# Side-chain variants of a minibinder against carboxymuconolactone decarboxylase

Target, carboxymuconolactone decarboxylase from Pseudomonadota: MTTRDTHSPAQTAFGDIASEFANLTDDILFNQVWKGQTLSSRQRSLITVSALVAMNRGEQLPFHLHRAIENGVSIEELSAVITHLAFYSGWPCAASAFERLKDVKIAQEQK

Starting minibinder, 94 residues: SENDSAAEIVESIMSLLAAFGLGGKLDRMLEYLKEVAEDSPEARKALRNARRYLRREKRRGSRYSARAIFNVVRILLARAAKAAGVENVAAFFI

Folding the sequences together gives this model.
């Protein structure tokens, strides 16, 4: 618990090689953009999930599906988002996204 | 056991992940959780839940791929971090 080595997840994940990126992640992305009032957290999660599905970002997608649920998006709504995107962003990335949604559903069943 | 320290629970999770070929994959997040869960009974409970999931999957010879198990565990660990009061856990998922 010191000085420049902070306890934030961003500093833990990136601080050793990318301290500026970690600072911007905390200060701007999480503490300003995600907290902006023009869009709700629910809306921001739908946008984030959609971008990750479309770009086939399977490593980041499971957490953001989970966060969308925490922000009030249902699994049924996430299924509809992924289905919709199959027609705009391609069937393979949608299929991959559904595999990640199954992972999230399994996690939801763990108490 | 319910009385295990955060360090004991985390070490068990690391050992169980290795059984699925996932050794080392979550070390940064697990070391972080060891520290933040030490004084959080709620976070330790969430860590025990992740441990229980892994033990069950190991016992039954899981039908899920290592990738599926990895993603489930990452979400359970995110819940443990949230239970400890940690904000912005999304940074671990890059």

In the starting complex, binder helix 4 lay across two target helices, one bearing Pro62, Phe63 and His66, the other Asp103, Val104, Ile106 and Ala107. Binder helices 2 and 5 met the target's N-terminal segment around Pro9 and Thr12, with helix 5 also reaching target Phe30 and Phe63. Binder helix 3 faced Gln110, near the target's C terminus.

All structures and binding outcomes described here were computational predictions, and none was measured experimentally. Each variant was built from and compared with the template, meaning the best design up to that point, initially the starting sequence. All changes were in the binder.

## Helices 4 and 5 and their neighbours

Phe92Ile, in helix 5, was predicted to bind far more weakly. In the template, the phenylalanine ring rested against target Pro9 and Thr12. The variant could not be placed reliably on the target, so its contacts were unknown. Isoleucine is hydrophobic too, but it is smaller and branches near the backbone, and it may have been unable to cover the surface that a flat ring did.

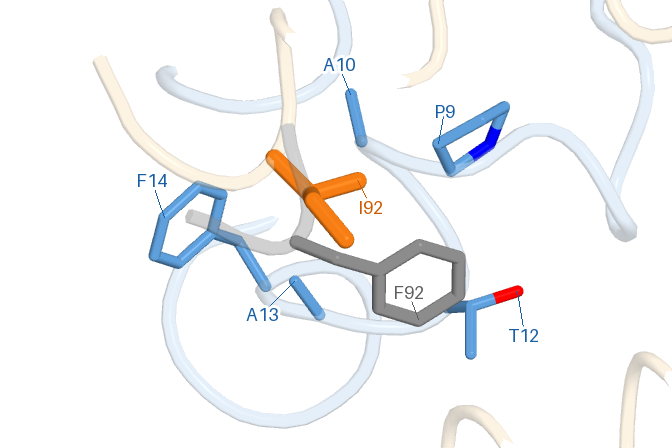
Phe92Ile is shown with the old side chain in gray, the new one in orange, and target residues including Pro9, Thr12 and Ala13 in blue. Here and below, any dashes link polar atoms that lie close in one sampled model; a bond that most other predictions lack is treated as absent in the text.

Ile75Gln, in helix 4, was predicted to destabilize the complex greatly. The isoleucine sat among target Pro62, His66, Val104 and Ala107, bridging the two target helices. Glutamine reached only His66 and Ala107, and contacts from binder Val72 to target Asp103 and from binder Lys82 to target Glu70 also loosened. A polar amide was probably a poor match for this largely nonpolar pocket, where it would shed water with little in return.

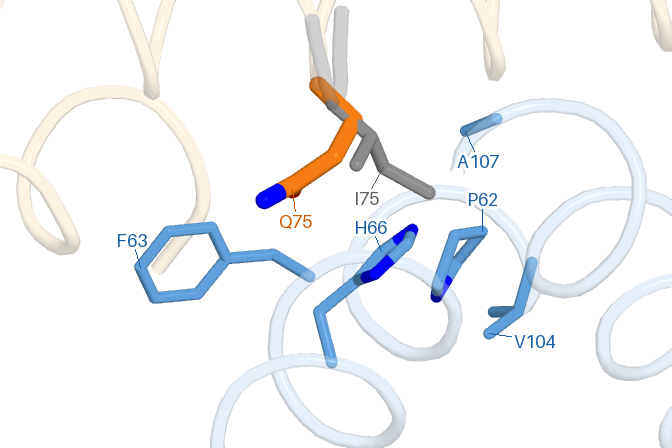
Ile75Gln is shown among target Pro62, Phe63, His66, Val104 and Ala107.

The combination Ile75Gln/Lys82Arg/Ala91Phe was far inferior by the score. In the template, binder Lys82 formed a salt bridge with target Glu70, and binder Ala91 fitted against target Pro9 and Ala10. No dependable arrangement emerged for the variant. Because Ile75Gln alone had caused a large loss, the result said little about the other two changes.

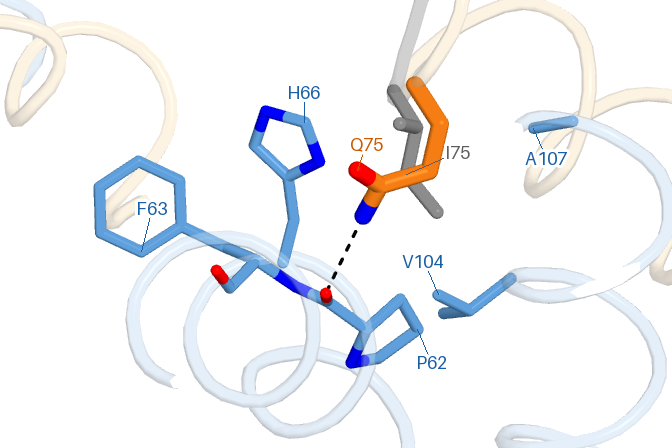
The Ile75Gln change of the triple variant is shown with target Pro62, His66, Val104 and Ala107.

Arg67Lys/Ile75Gln was predicted to diminish binding sharply. Binder Arg67, in helix 4, lay against target Arg100, an encounter between like charges that lysine would not be expected to relieve. The variant's position on the target was uncertain. Glutamine at position 75 was again the likely cause, leaving the effect of the lysine unresolved.

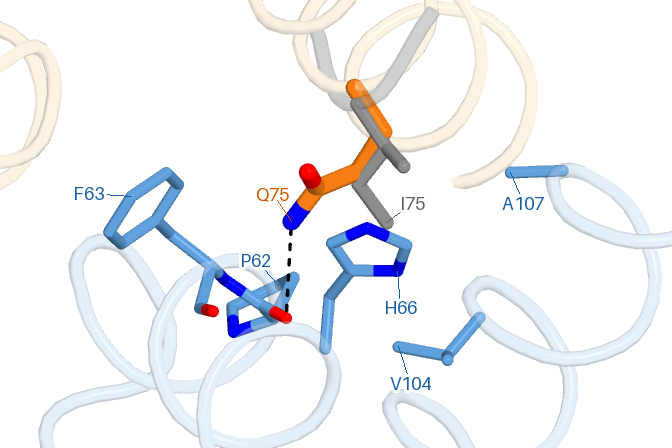
Ile75Gln, from the variant also carrying Arg67Lys, is shown near target Pro62, His66, Val104 and Ala107.

With Arg56Met/Ile75Met, the design was predicted to bind much more weakly. In helix 3, Arg56 had hydrogen-bonded to target Gln110, which methionine only grazed. Binder Met75 still met target Pro62, Val104 and Ala107, but exchanged His66 for Asp103, and binder Lys82 no longer lay against target Glu70. A flexible, unbranched chain may have fitted the pocket less well than isoleucine, although this variant alone could not separate the two changes.

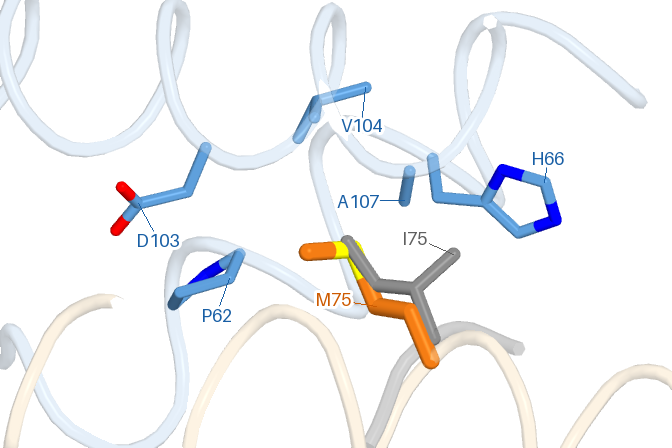
Ile75Met is shown with target Pro62, His66, Asp103, Val104 and Ala107.

Val72Leu/Ala78Val, both in helix 4, was predicted to destabilize the complex severely. Leucine touched the same target residues as Val72 had, namely Asp103, Ile106 and Ala107, and position 78 remained against target Phe63. The contacts therefore did not explain the loss. Both changes added bulk, so crowding of a closely fitted helix face was one possibility.

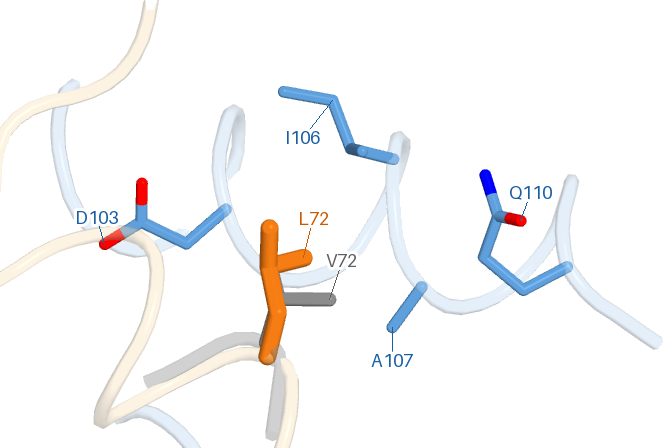
Val72Leu is shown beside target Asp103, Ile106, Ala107 and Gln110.

By the score, Arg79Val/Glu87Met/Asn88Met was markedly inferior. Binder Arg79, in helix 4, had lain along target His66 and hydrogen-bonded to the backbone of target Ala107 and Gln110. In the following binder loop, Glu87 made only marginal contact, while Asn88 leaned on target Phe30. The variant gave no trustworthy binding geometry. A valine side chain cannot supply arginine's hydrogen bonds, which offered a plausible explanation, but the loop changes may have contributed. The starting design remained the template.

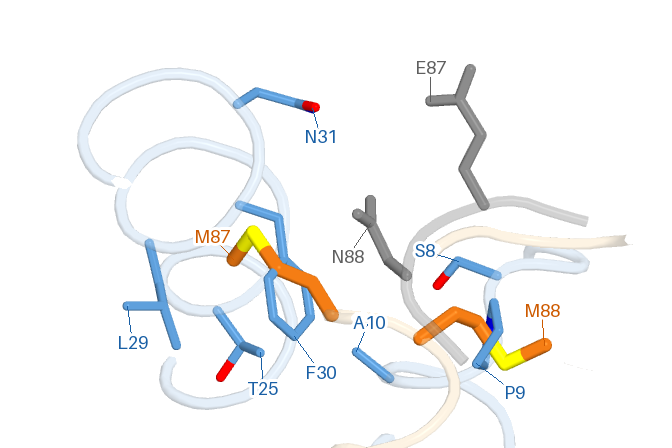
Asn88Met and Glu87Met are overlaid on the template's pose, near target Pro9, Ala10, Phe30 and Asn31.

## Around target Gln110, Phe63 and Asp103

Arg56Met on its own was predicted to bind more tightly, and this variant became the template. The hydrogen bond to target Gln110 gave way to a glancing contact, so any benefit seemed to arise elsewhere. Binder Arg67 stopped pressing on target Arg100 and formed a salt bridge with Asp103, while binder Ile94 gained a backbone hydrogen bond to target Gln60. Binder Lys82 and Val89 lost their packing against target Glu70 and Phe63, respectively. A small shift in the binder's seating may have been responsible. The result also pointed to Ile75Met as the damaging change in the earlier pair.

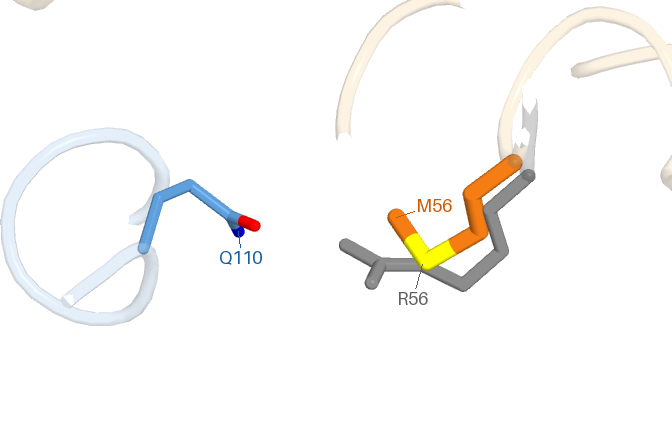
Arg56Met is shown opposite target Gln110.

Phe93Tyr, in helix 5, left predicted binding essentially unchanged and was not retained. Either ring lay against target Phe63, suggesting that the added hydroxyl was tolerated but had no useful role. Nearby, binder Val89 regained target Phe63 and binder Phe92 reached target Ala13, while binder Ala91 lost touch with target Phe30.

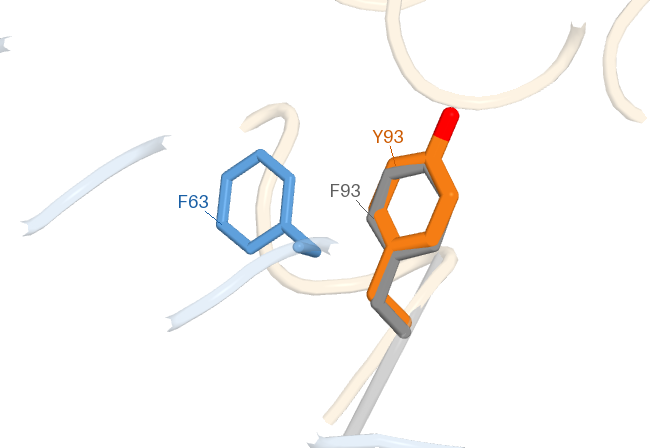
Phe93Tyr is shown next to target Phe63.

Ala68Arg/Phe70Tyr, in helix 4, was predicted to boost binding, and both changes were carried forward. Ala68 had scarcely reached target Asp103. Arginine formed salt bridges with target Glu99 and Asp103, hydrogen-bonded to the Glu99 backbone, and extended along Lys102, Asp103 and Ile106. These gains apparently outweighed its proximity to the positive charges of target Arg100 and Lys102.

Binder Phe70 had made no steady target contact, whereas tyrosine hydrogen-bonded to target Glu59. Elsewhere, binder Glu35 gained a salt bridge with target Arg4, and binder Leu76 settled against target Ala107. Both new side chains offered hydrogen-bond donors to acidic residues bordering the nonpolar core, but neither was tested alone.

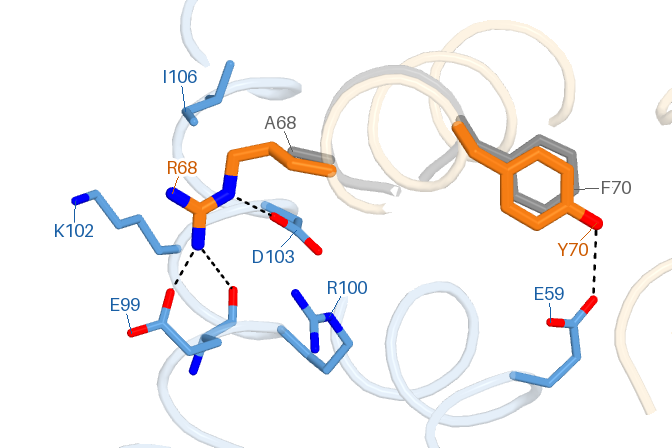
Ala68Arg and Phe70Tyr are shown with target Glu59, Glu99, Arg100, Lys102, Asp103 and Ile106.

## The helix 2 and helix 3 flanks and the adjoining core

Arg28Ser/Glu35Lys/Asn71Gln was predicted to bind more weakly than the new template. In helix 2, Arg28 had formed a salt bridge with target Asp16 and hydrogen bonds to the backbone of Thr12 and Ala13, whereas the short serine merely brushed Thr12. The charge reversal at binder position 35 replaced the salt bridge to target Arg4 with a contact to Thr6. In helix 4, Gln71 stayed against target Pro62 and Asp103 but lacked asparagine's hydrogen bond to Asp103, and binder Arg68 lost its packing there too. Any of these losses could have contributed, and the variant was set aside.

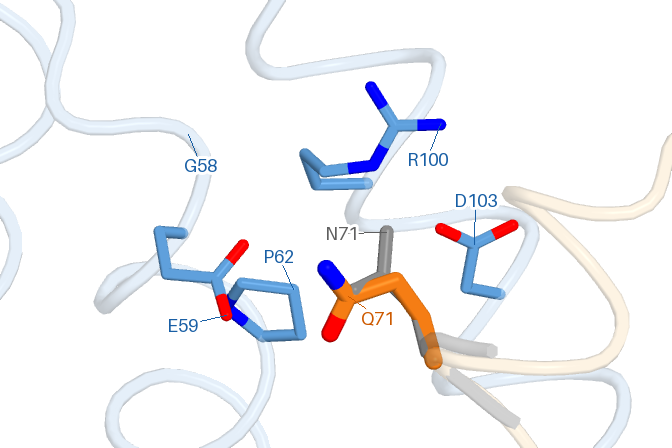
Asn71Gln is shown among target Glu59, Pro62, Arg100 and Asp103.

Tyr53Thr, in helix 3, was about level with the template by the score and was not adopted. Threonine kept tyrosine's contact with target Gln110 and added a hydrogen bond to it, while binder Glu35 lost its interaction with target Arg4. An aromatic ring thus appeared dispensable at position 53.

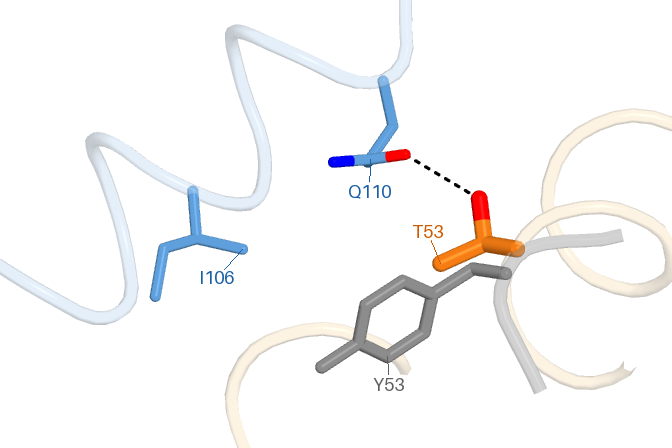
Tyr53Thr is shown with target Ile106 and Gln110.

Together, Val72Met/Phe92Val/Phe93Trp were predicted to diminish binding drastically. In the template, binder Val72 contacted target Asp103, Ile106 and Ala107, binder Phe92 covered target Pro9, Thr12 and Ala13, and binder Phe93 met target Phe63. The modelled variant complex was too uncertain to interpret. Replacing Phe92 with a small branched residue recalled Phe92Ile, although the larger side chains at positions 72 and 93 could also have interfered.

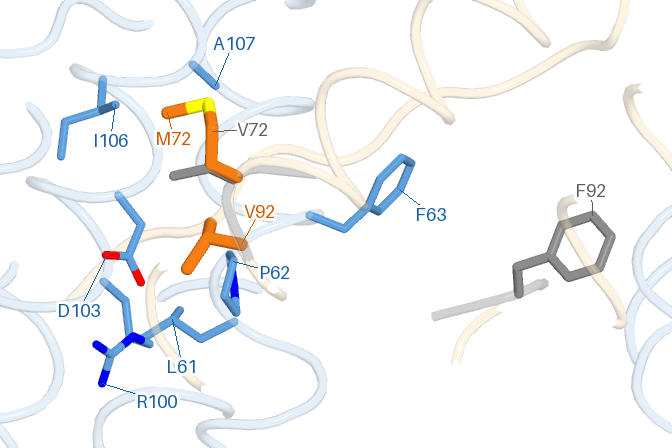
Phe92Val and Val72Met are superimposed on the template's pose, with target residues including Pro62, Phe63, Asp103, Ile106 and Ala107.

Arg28Trp was predicted neither to stabilize nor to destabilize the complex appreciably, and the template was kept. Tryptophan gave up the salt bridge to target Asp16 and the backbone hydrogen bonds, resting instead on target Thr12 and Ala13. Binder Asn88 gained a hydrogen bond to target Asn31, while binder Tyr32 and Glu35 lost contact with target Pro9 and Arg4, respectively. The new packing may have offset the lost polar interactions.

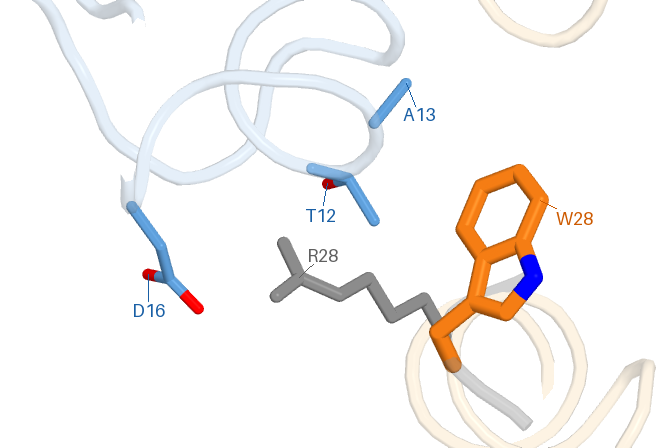
Arg28Trp is shown beside target Thr12, Ala13 and Asp16.

The Arg28Met variant was predicted to bind about as tightly as the template, which again stayed in place. Like tryptophan, methionine lay against target Thr12 and Ala13, and the salt bridge from binder Glu35 to target Arg4 disappeared. The two variants suggested that neither this salt bridge nor the one to target Asp16 was essential, at least when position 28 was long enough to lie against the target.

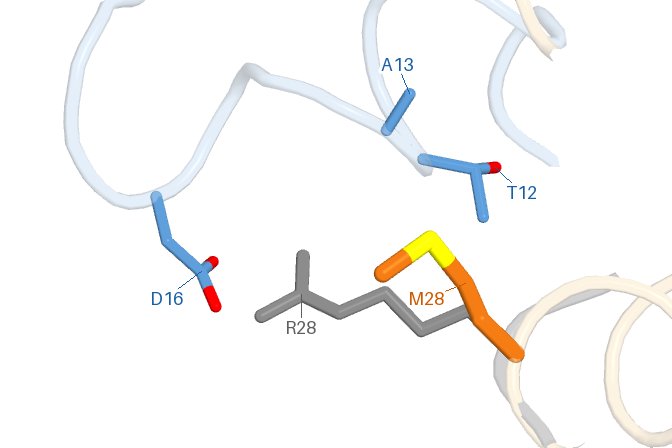
Arg28Met is shown beside target Thr12, Ala13 and Asp16.

Asn49Arg/Tyr53Phe/Met56Arg, all in helix 3, was predicted to stabilize the complex and became the template. Asn49 had hardly met target Gln110, whereas arginine hydrogen-bonded to its backbone and lay against both Gln110 and Lys111. Binder Phe53 preserved the ring contact with target Gln110, and the restored Arg56 recovered its hydrogen bond to that residue. The unchanged binder Arg52 gained a hydrogen bond to the backbone of target Lys111. Meanwhile, binder Glu35 lost its salt bridge to target Arg4, and binder Arg68 its packing against target Asp103.

Long hydrogen-bond donors probably suited the exposed backbone of the target's tail, though no single change could be credited. Since removing Arg56 had helped earlier, its value may have depended on its neighbours, or the other changes may have outweighed its cost.

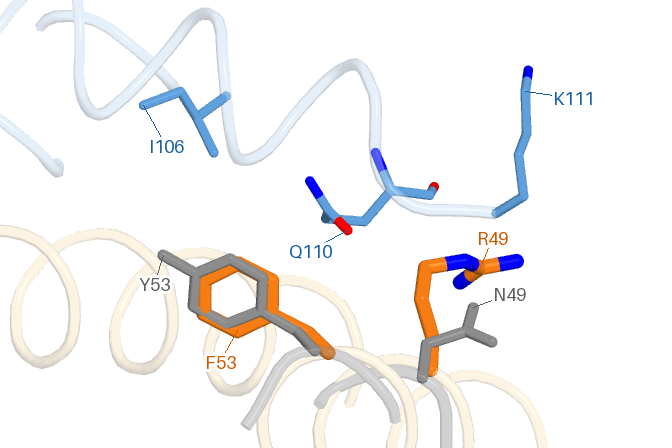
Asn49Arg and Tyr53Phe are shown with target Ile106, Gln110 and Lys111.

## The interface as a whole

The best design overall carried Asn49Arg/Tyr53Phe/Ala68Arg/Phe70Tyr relative to the start. It was predicted to bind far more tightly than the starting design, and its interface was modelled with confidence.

Its sequence was: SENDSAAEIVESIMSLLAAFGLGGKLDRMLEYLKEVAEDSPEARKALRRARRFLRREKRRGSRYSARRIYNVVRILLARAAKAAGVENVAAFFI

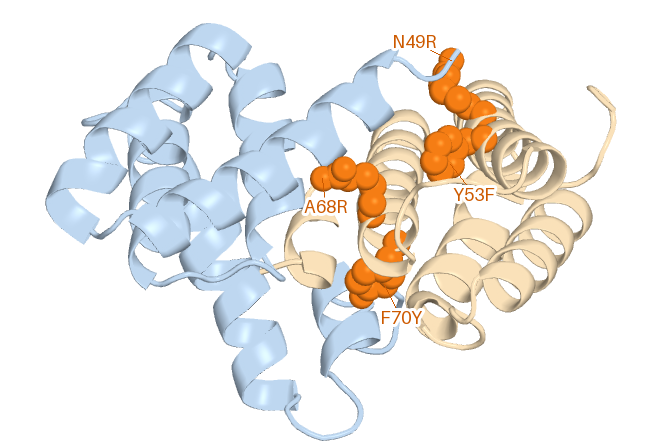
The whole final complex is shown with the target in pale blue, the binder in pale orange, and side chains that differ from the start as orange spheres.

The predictions favored a closely fitted nonpolar core. The clearest requirements were binder Ile75, in the pocket formed by target Pro62, His66, Val104 and Ala107, and the ring of binder Phe92 over target Pro9 and Thr12. A polar or unbranched replacement at position 75 and a smaller branched one at 92 were disfavored. Evidence from combined changes also argued against enlarging binder Val72 and Ala78 or removing the hydrogen bonds of binder Asn71 and Arg79.

Around that core, the predictions favored side chains able to reach out and donate hydrogen bonds: binder Arg68 with Tyr70 toward target Glu99, Asp103 and Glu59, and an arginine-rich helix 3 toward target Gln110 and Lys111. Other binder positions allowed some choice, with arginine, tryptophan or methionine at 28, an aromatic residue or threonine at 53, and phenylalanine or tyrosine at 93. Overall, predicted binding was best served by preserving the shape of the core and adding polar contacts at its edges.